# Shaping a minibinder against a Salinicoccus thioredoxin

The target is a thiol-disulfide isomerase, or thioredoxin, from Salinicoccus, and the sequence used may be one domain of the protein.

Target sequence: MDAIRTYNDYKEIIRSHDTVIIKFYADWCPDCSALNHFIRPIMEEYRYMDWYELNRDEIPTAADENDVTGIPGLLIFKKGRKTAHLHPLNAKSPGDVRKFLKENL

The starting design, an 89-residue minibinder: GLSEKEIEEIIEEIKKRADEMLEEMKKLPPDEEIALRLDFKEGGQQIVLILLRMEGELYLFVFSRDKKLREKVKEERELFPEYNLIVGQ

Backbone model:
């Protein structure tokens, strides 16, 4: 999964893709570590999508603009706009993520 | 820092709680891929456990900010034979 390193890269990525999935995370985050393990086979199923990750503490402006108050967060952008947001309370299992993607892609 | 005795006691509690989490997970349909989380304090240490069942495997994540505890948990891997053990901070 490609990492977004700067705010400008984040803006360019969401602008330049029809649909992009961005995982927001932080360094100290047990739930983020668990998500990293169980999302792998899901990403393979959705390998035709553009997947990115973004560290909330490195790029706080992107997190703030999208109301990412907790981590992990899985966000879908379509044509530069956030269209769906999987919040931490709903990102606890592979089934949660699969349902989110099926409903919002 | 933590003494060797304190570390041994914490690891015993980790094993006990991980096994309890596994028993709860076994009550769920065996094909369901799921993660359970438990936060607790032991010996003044904040510990997070995550038990994940995925692709027929069990993963036990052990999170602690104490380096000596993390290193000892890794060394004691044989106490956790049911699990693919992942240790982090």
């Amino acid at each position: 999964m490609d990492a977004i390193r700067t705010y400008n890269d984040y803006k360019e990525i969401i602008r330049s893709h029809d649909t992009v999935i961005i995982k927001f995370y932080a360094d100290w985050c047990p739930d983020c570590s668990a998500l990293n393990h169980f999302i792998r086979p899901i990403m393979e199923e959705y390998r035709y999508m553009d997947w990115y990750e973004l560290n909330r503490d490195e790029i706080p402006t992107a997190a703030d603009e999208n109301d990412v108050t907790g981590i992990p967060g899985l966000l879908i952008f379509k044509k530069g706009r956030k269209t769906a947001h999987l919040h931490p309370l709903n990102a606890k299992s592979p089934g949660d993520v699969r349902k989110f993607l099926k409903e919002n892609l | 820092g933590l003494s060797e005795k304190e570390i041994e006691e914490i690891i015993e509690e980790i094993k006990k709680r991980a096994d309890e989490m596994l028993e709860e997970m076994k009550k769920l349909p065996p094909d369901e891929e799921i993660a359970l989380r438990l936060d607790f304090k032991e010996g003044g240490q904040q510990i997070v456990l995550i038990l994940l069942r995925m692709e027929g495997e069990l993963y036990l994540f052990v999170f602690s900010r104490d380096k000596k505890l993390r290193e000892k948990v890794k060394e004691e891997r044989e106490l956790f034979p049911e699990y693919n053990l992942i240790v982090g901070q």

The target's site is mostly helical. One stretch runs from Trp28, in a loop, through Pro30, Asp31, Ser33, Ala34, His37, Phe38 and Pro41. Another contributes loop residues Lys92 and Ser93, followed by helical Pro94, Gly95 and Arg98. The binder meets this surface with three strands and nearby loops.

All structures and outcomes here come from computation, and none has been measured in an experiment.

## 1. Val48→Ile

What does an extra carbon do on the binder's second strand? Val48→Ile is predicted to be harmless, but brings no gain and is not kept. Both side chains rest against target Pro30, so the larger one appears to do the same hydrophobic job.

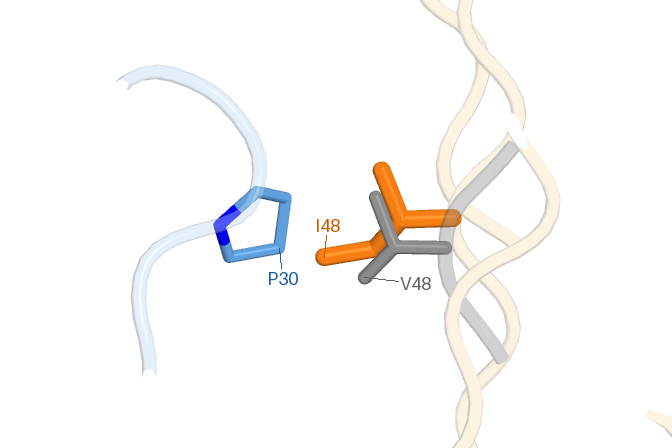
Val48→Ile beside target Pro30, with the old side chain in gray, the new one in orange and the target in blue. The close-ups each come from a single predicted structure, whose polar contacts are dashed; the text goes by what most predictions agree on, which may be fewer bonds.

## 2. Phe40→Ile

Does the binder's first strand need a ring at position 40? Phe40→Ile is about level by the score, and the starting design stays. Neither residue holds a lasting contact with the target, which may be why exchanging one hydrophobic shape for another matters little.

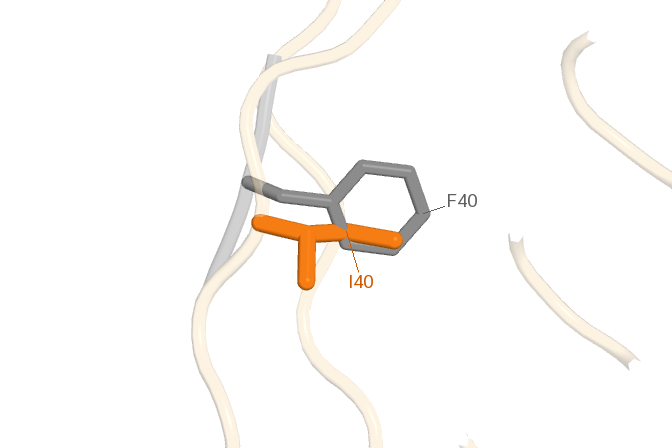
Phe40→Ile, with no target residue near enough to show.

## 3. Arg37→Trp

What if a large aromatic replaces an arginine on that strand? Arg37→Trp is expected to hurt. Arginine forms a salt bridge with target Asp31, whereas the mutant cannot be placed reliably on the target. Losing the charge pair is a plausible cause, though tryptophan's rigid bulk could also contribute.

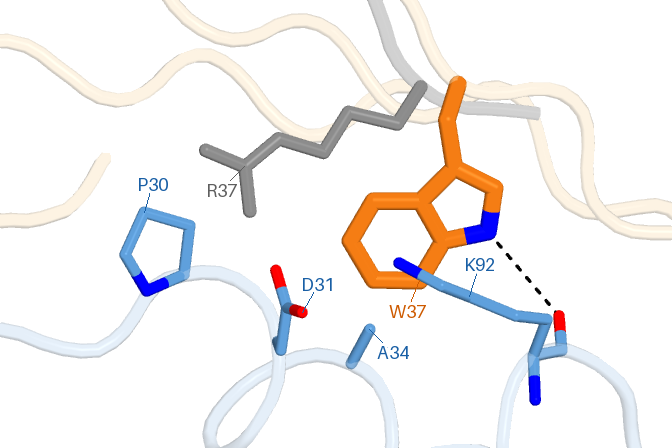
Arg37→Trp with target Pro30, Asp31, Ala34 and Lys92.

## 4. Arg37→Leu + Met54→Phe

How does a more hydrophobic pair fare across the first and second strands? Arg37→Leu + Met54→Phe is inferior to the starting design by the score. Leucine cannot reproduce the salt bridge to target Asp31, and phenylalanine puts a stiff ring where flexible methionine lies against target Phe38 and Pro41. The mutant's bound arrangement is uncertain, and the blame cannot be divided between the mutations.

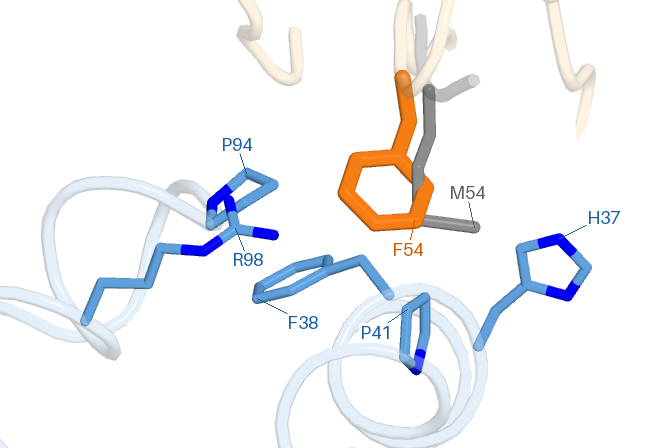
Met54→Phe with target His37, Phe38, Pro41, Pro94 and Arg98.

## 5. Ala35→Ser

What comes of adding a hydroxyl to a small residue on the first strand? Ala35→Ser is predicted to boost binding, and this mutant becomes the best design so far. Alanine only grazes target Lys92 and Ser93, while serine hydrogen-bonds to the Lys92 backbone. Loops often leave backbone groups available, and reaching one with little added bulk may explain the gain in this setting.

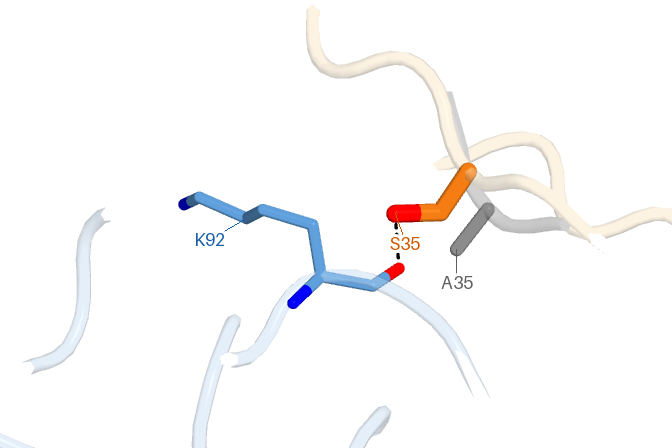
Ala35→Ser next to target Lys92.

## 6. Glu33→Asp + Tyr59→Pro

What happens with a shorter acid in a binder loop and a proline in the third strand? Glu33→Asp + Tyr59→Pro is expected to make little difference and is not carried forward.

Binder Glu33 lies against target Pro94, pairs with Arg98 and makes a backbone hydrogen bond to Ser93. Aspartate retains only the Pro94 contact, but adds a hydrogen bond to the backbone of target Gly95. Proline merely brushes target His37, where tyrosine packs. Meanwhile, binder Glu57 gains a hydrogen bond to that histidine, and binder Ser35 trades its bond to target Lys92 for packing. The gains and losses may cancel.

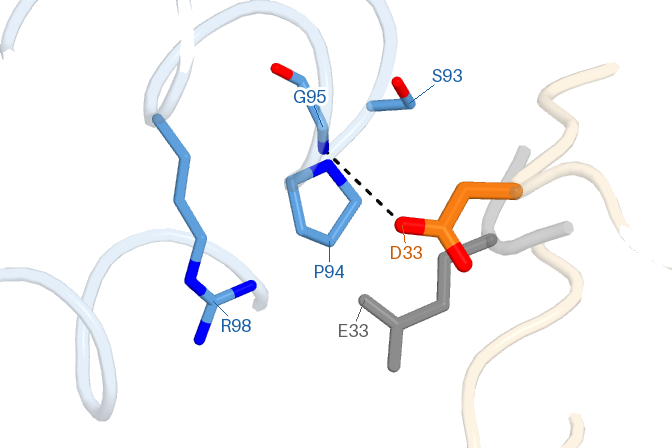
Glu33→Asp with target Ser93, Pro94, Gly95 and Arg98.

## 7. Arg65→Ile

Does it matter if a loop arginine becomes short and branched? Arg65→Ile is predicted to be neutral, so arginine stays. It leans on target Trp28, while isoleucine finds no consistent partner. That contact seems to contribute little.

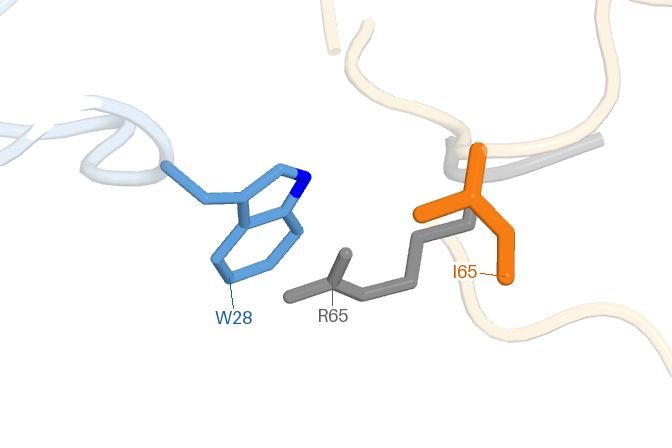
Arg65→Ile near target Trp28.

## 8. Ser64→Val

And what about valine next door, on the third strand? Ser64→Val is predicted to diminish binding. Serine has only a glancing contact with target Trp28, and valine has none that persists. Valine usually suits strands, and these contacts do not explain the loss.

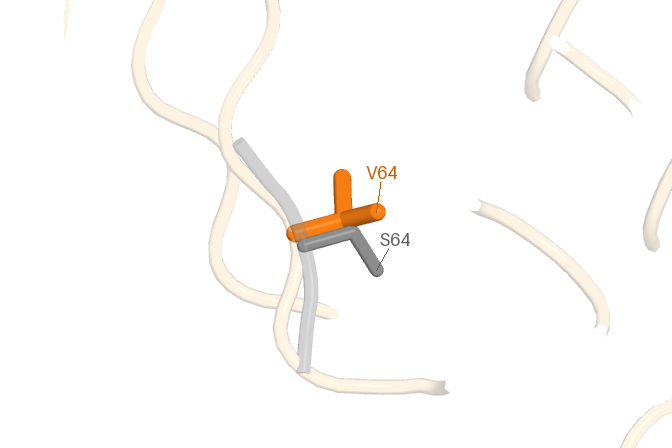
Ser64→Val, with no target residue within drawing distance.

## 9. Phe61→Tyr

What does a hydroxyl do on the third strand's ring at position 61? The Phe61→Tyr mutant is expected to be a weaker binder. Both rings sit against target Ala34 and His37, and tyrosine adds a hydrogen bond to the histidine. Perhaps that bond fails to repay the cost of taking the hydroxyl out of water.

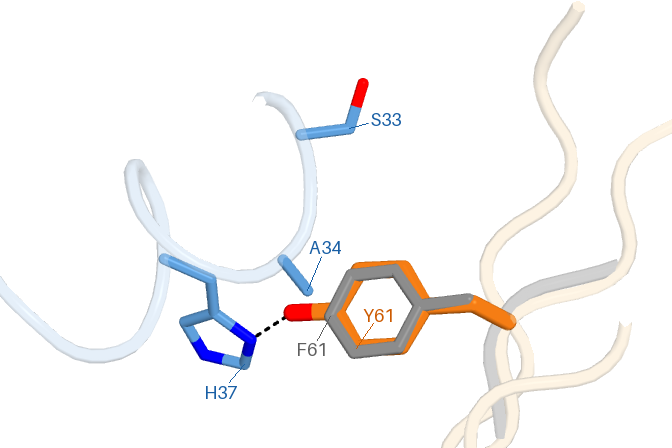
Phe61→Tyr with target Ser33, Ala34 and His37.

## 10. Phe61→Ile

Suppose the same position stays hydrophobic but has no ring? Phe61→Ile is predicted to be very harmful. In place of phenylalanine's packing against target Ala34 and His37, there is no dependable bound arrangement. Taken with the tyrosine result, this suggests a patch that prefers a broad, flat, nonpolar side chain.

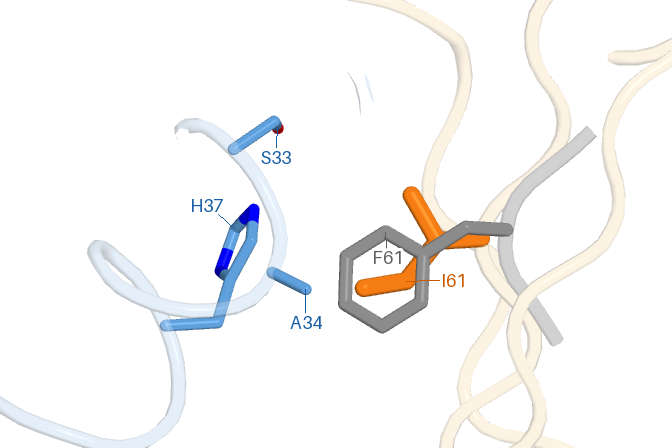
Phe61→Ile with target Ser33, Ala34 and His37.

## 11. Val48→Ile + Met54→Glu

How does the second strand take an isoleucine together with an acid? Val48→Ile + Met54→Glu is expected to hurt. Binder position 48 still meets target Pro30. In the best design so far, methionine touches target Phe38 and Pro94, but glutamate keeps only Pro94, although binder Gln89 gains a backbone hydrogen bond to target Trp28.

Since Val48→Ile alone is neutral in the starting design, suspicion falls on glutamate, whose charge may sit poorly beside these nonpolar rings.

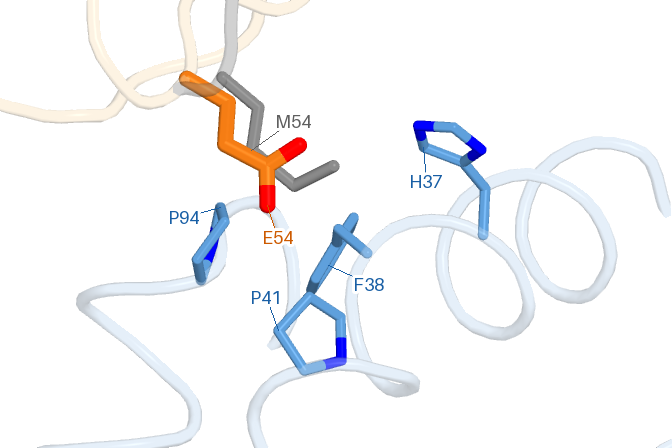
Met54→Glu with target His37, Phe38, Pro41 and Pro94.

## 12. Arg65→Leu

How does leucine compare with arginine in the binder's loop? Arg65→Leu comes out about even by the score and is not adopted. Leucine preserves the contact with target Trp28 that isoleucine loses. As all three residues fare alike, neither that packing nor the positive charge looks important here.

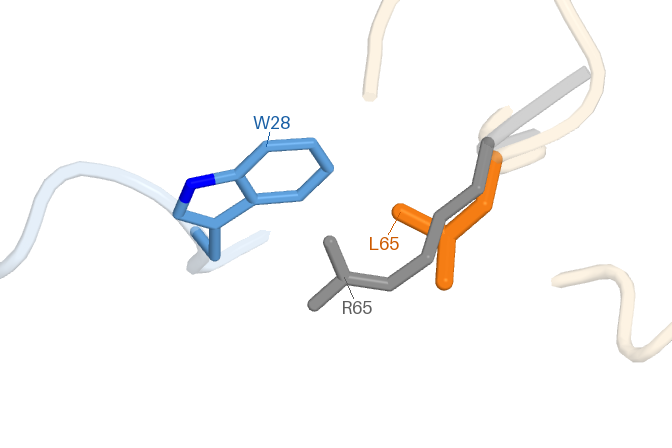
Arg65→Leu beside target Trp28.

## 13. Glu33→Arg

What follows from reversing the charge at binder position 33? Glu33→Arg is predicted to be harmful. The backbone hydrogen bond to target Ser93 survives, but the Pro94 contact and the salt bridge to Arg98 disappear. A positive side chain is probably a poor neighbor for the target's own arginine.

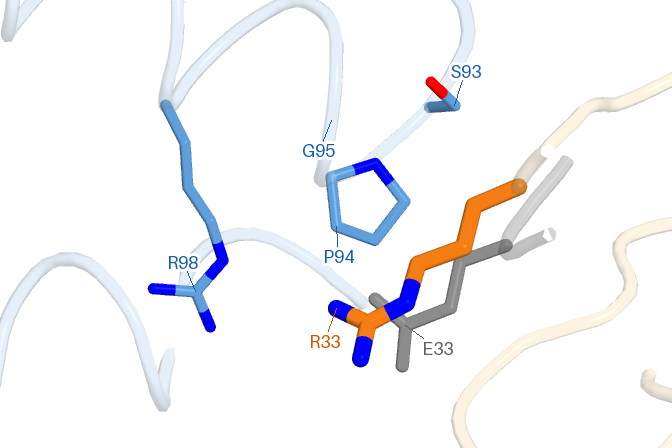
Glu33→Arg with target Ser93, Pro94, Gly95 and Arg98.

## 14. Ser35→Leu

What if binder position 35 becomes larger and hydrophobic? Ser35→Leu is inferior by the score, so serine remains. Leucine gives up the hydrogen bond to the backbone of target Lys92 and reaches Phe38, while binder Met54 picks up target Pro41. The added packing brings no net benefit, suggesting that this spot suits a small residue.

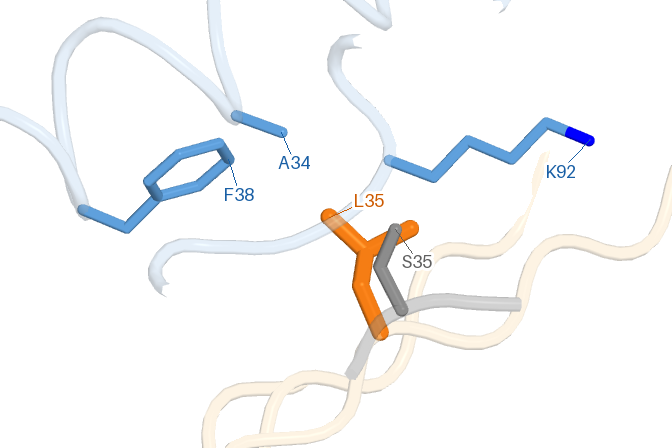
Ser35→Leu with target Ala34, Phe38 and Lys92.

## 15. Met54→Gln

How does a neutral amide fare at position 54 on the second strand? Met54→Gln is expected to help greatly, and it joins Ser35 in the best design so far. Glutamine keeps methionine's contacts with target Phe38 and Pro94 and adds a hydrogen bond to the Phe38 backbone. Elsewhere, binder Leu52 gains target Pro94, binder Glu55 meets target Pro41, and binder Gln89 makes a backbone hydrogen bond to target Trp28.

Glutamine is shaped much like glutamate, but is uncharged and can donate a hydrogen bond to a backbone carbonyl. That difference plausibly explains why the two fare so differently.

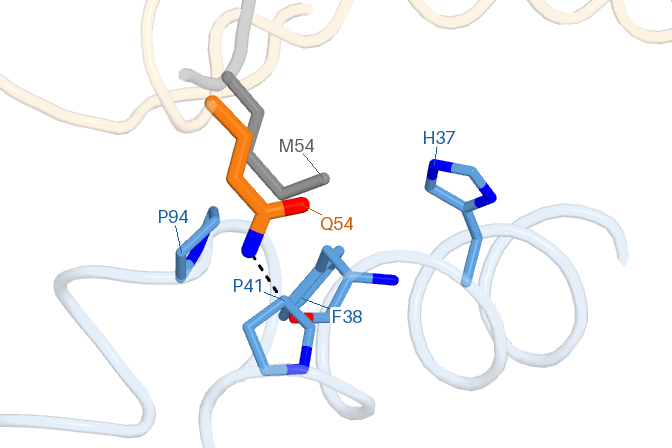
Met54→Gln with target His37, Phe38, Pro41 and Pro94.

## 16. Leu52→Phe

What does an aromatic ring do nearby on the same strand? Leu52→Phe is predicted to diminish binding sharply. Phenylalanine retains leucine's contacts with target Phe38 and Pro94 and also reaches His37, while binder Glu33 and Ser35 gain contacts with target Ser93.

However, binder Arg37 stops packing against target Asp31, binder Gln89 loses its bond to target Trp28, and binder Glu55 ends up near the like charge of target Glu45. The ring may be shifting the binder out of its fit across the site.

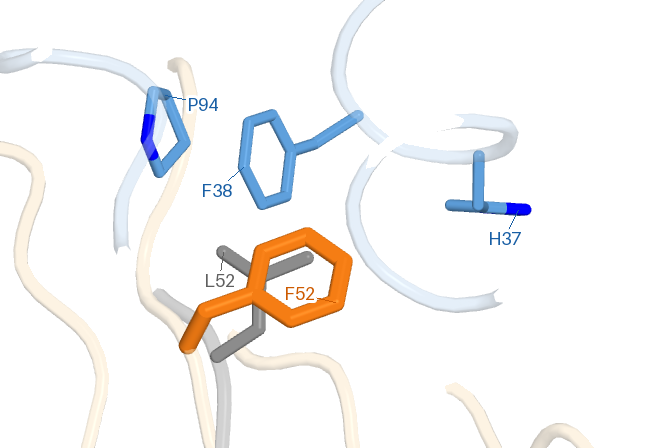
Leu52→Phe with target His37, Phe38 and Pro94.

## 17. Asp31→Glu

Does lengthening the binder's own Asp31, in a loop, change anything? Asp31→Glu is predicted to be harmless, with no advantage, and is left behind. Neither acid stays in touch with the target and the charge is preserved, consistent with so little change.

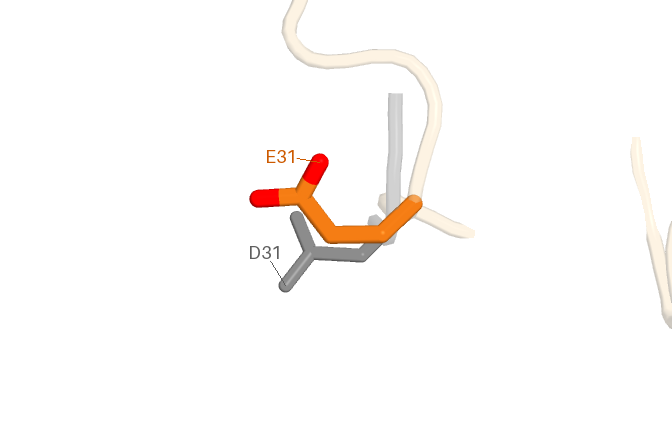
Binder Asp31→Glu, with no target residue close enough to appear.

## 18. Glu33→Trp

What about tryptophan at position 33 of that loop? The Glu33→Trp mutant is expected to be a much weaker binder. In the best design so far, glutamate rests on target Pro94, pairs with Arg98 and shares a hydrogen bond with Gly95, backbone to backbone. With tryptophan, no trustworthy placement emerges. Since aspartate is tolerated in a double mutant and arginine fares poorly, a modestly sized acid appears to suit this spot.

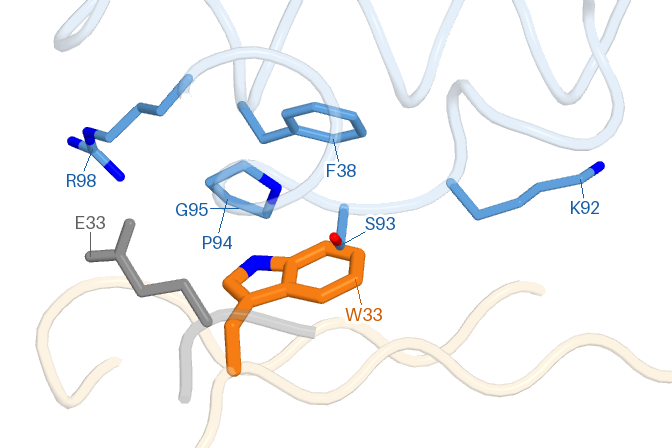
Glu33→Trp with target Phe38, Lys92, Ser93, Pro94, Gly95 and Arg98.

## 19. Ser35→Ala + Asp39→Glu

What happens when alanine returns to the first strand alongside a longer acid? Ser35→Ala + Asp39→Glu is superior by the score, and both mutations are kept. Serine's bond to the backbone of target Lys92 gives way to a backbone hydrogen bond from alanine to target Ser93. Neither acid at binder position 39 engages the target steadily, and binder Ile50 loses its contact with target Pro30.

These contacts do not clearly explain the gain, and neither mutation can take the credit alone. Serine's earlier advantage may depend on the residues around it.

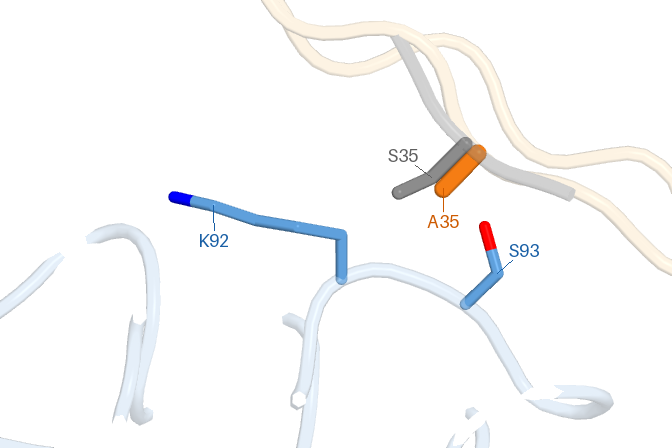
Ser35→Ala beside target Lys92 and Ser93.

## What the target wants from a binder

This last mutant is the overall best, far superior to the start by the score and with a confidently predicted interface. With position 35 back to alanine, its net change is Asp39→Glu + Met54→Gln.

Final sequence: GLSEKEIEEIIEEIKKRADEMLEEMKKLPPDEEIALRLEFKEGGQQIVLILLRQEGELYLFVFSRDKKLREKVKEERELFPEYNLIVGQ

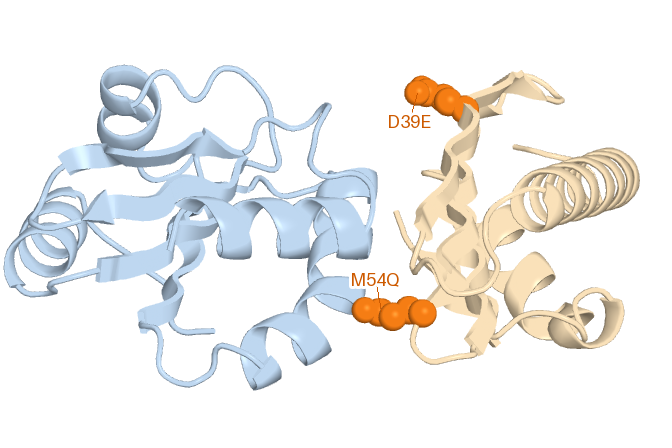
The final complex, with the target in pale blue, the binder in pale orange and the side chains that differ from the start as orange spheres.

The predictions favor a closely fitted nonpolar center, with binder Leu52 against target Phe38 and Pro94, and an unmodified Phe61 ring over target Ala34 and His37. Valine or isoleucine at binder position 48 covers target Pro30. Further packing comes from binder Ile50 on target Ala34, Tyr59 and Ile86 on target His37, and Phe63 on target Pro30 and Ser33, though no mutant tests these individually.

Around that center, they favor polar residues matched to specific partners. Binder Gln54, which both packs and bonds to the backbone of target Phe38, brings the largest predicted gain. An acid at binder position 33 suits the region of target Arg98, and binder Arg37 complements target Asp31. Binder position 35 does best small, as alanine or serine, while position 65 is forgiving.

The predictions argue against a ring at binder position 52, tyrosine or isoleucine at 61, arginine or tryptophan at 33, leucine at 35, tryptophan at 37, valine at 64 and probably a negative charge at 54. On this surface, a new contact is expected to help only when the side chain that makes it also fits.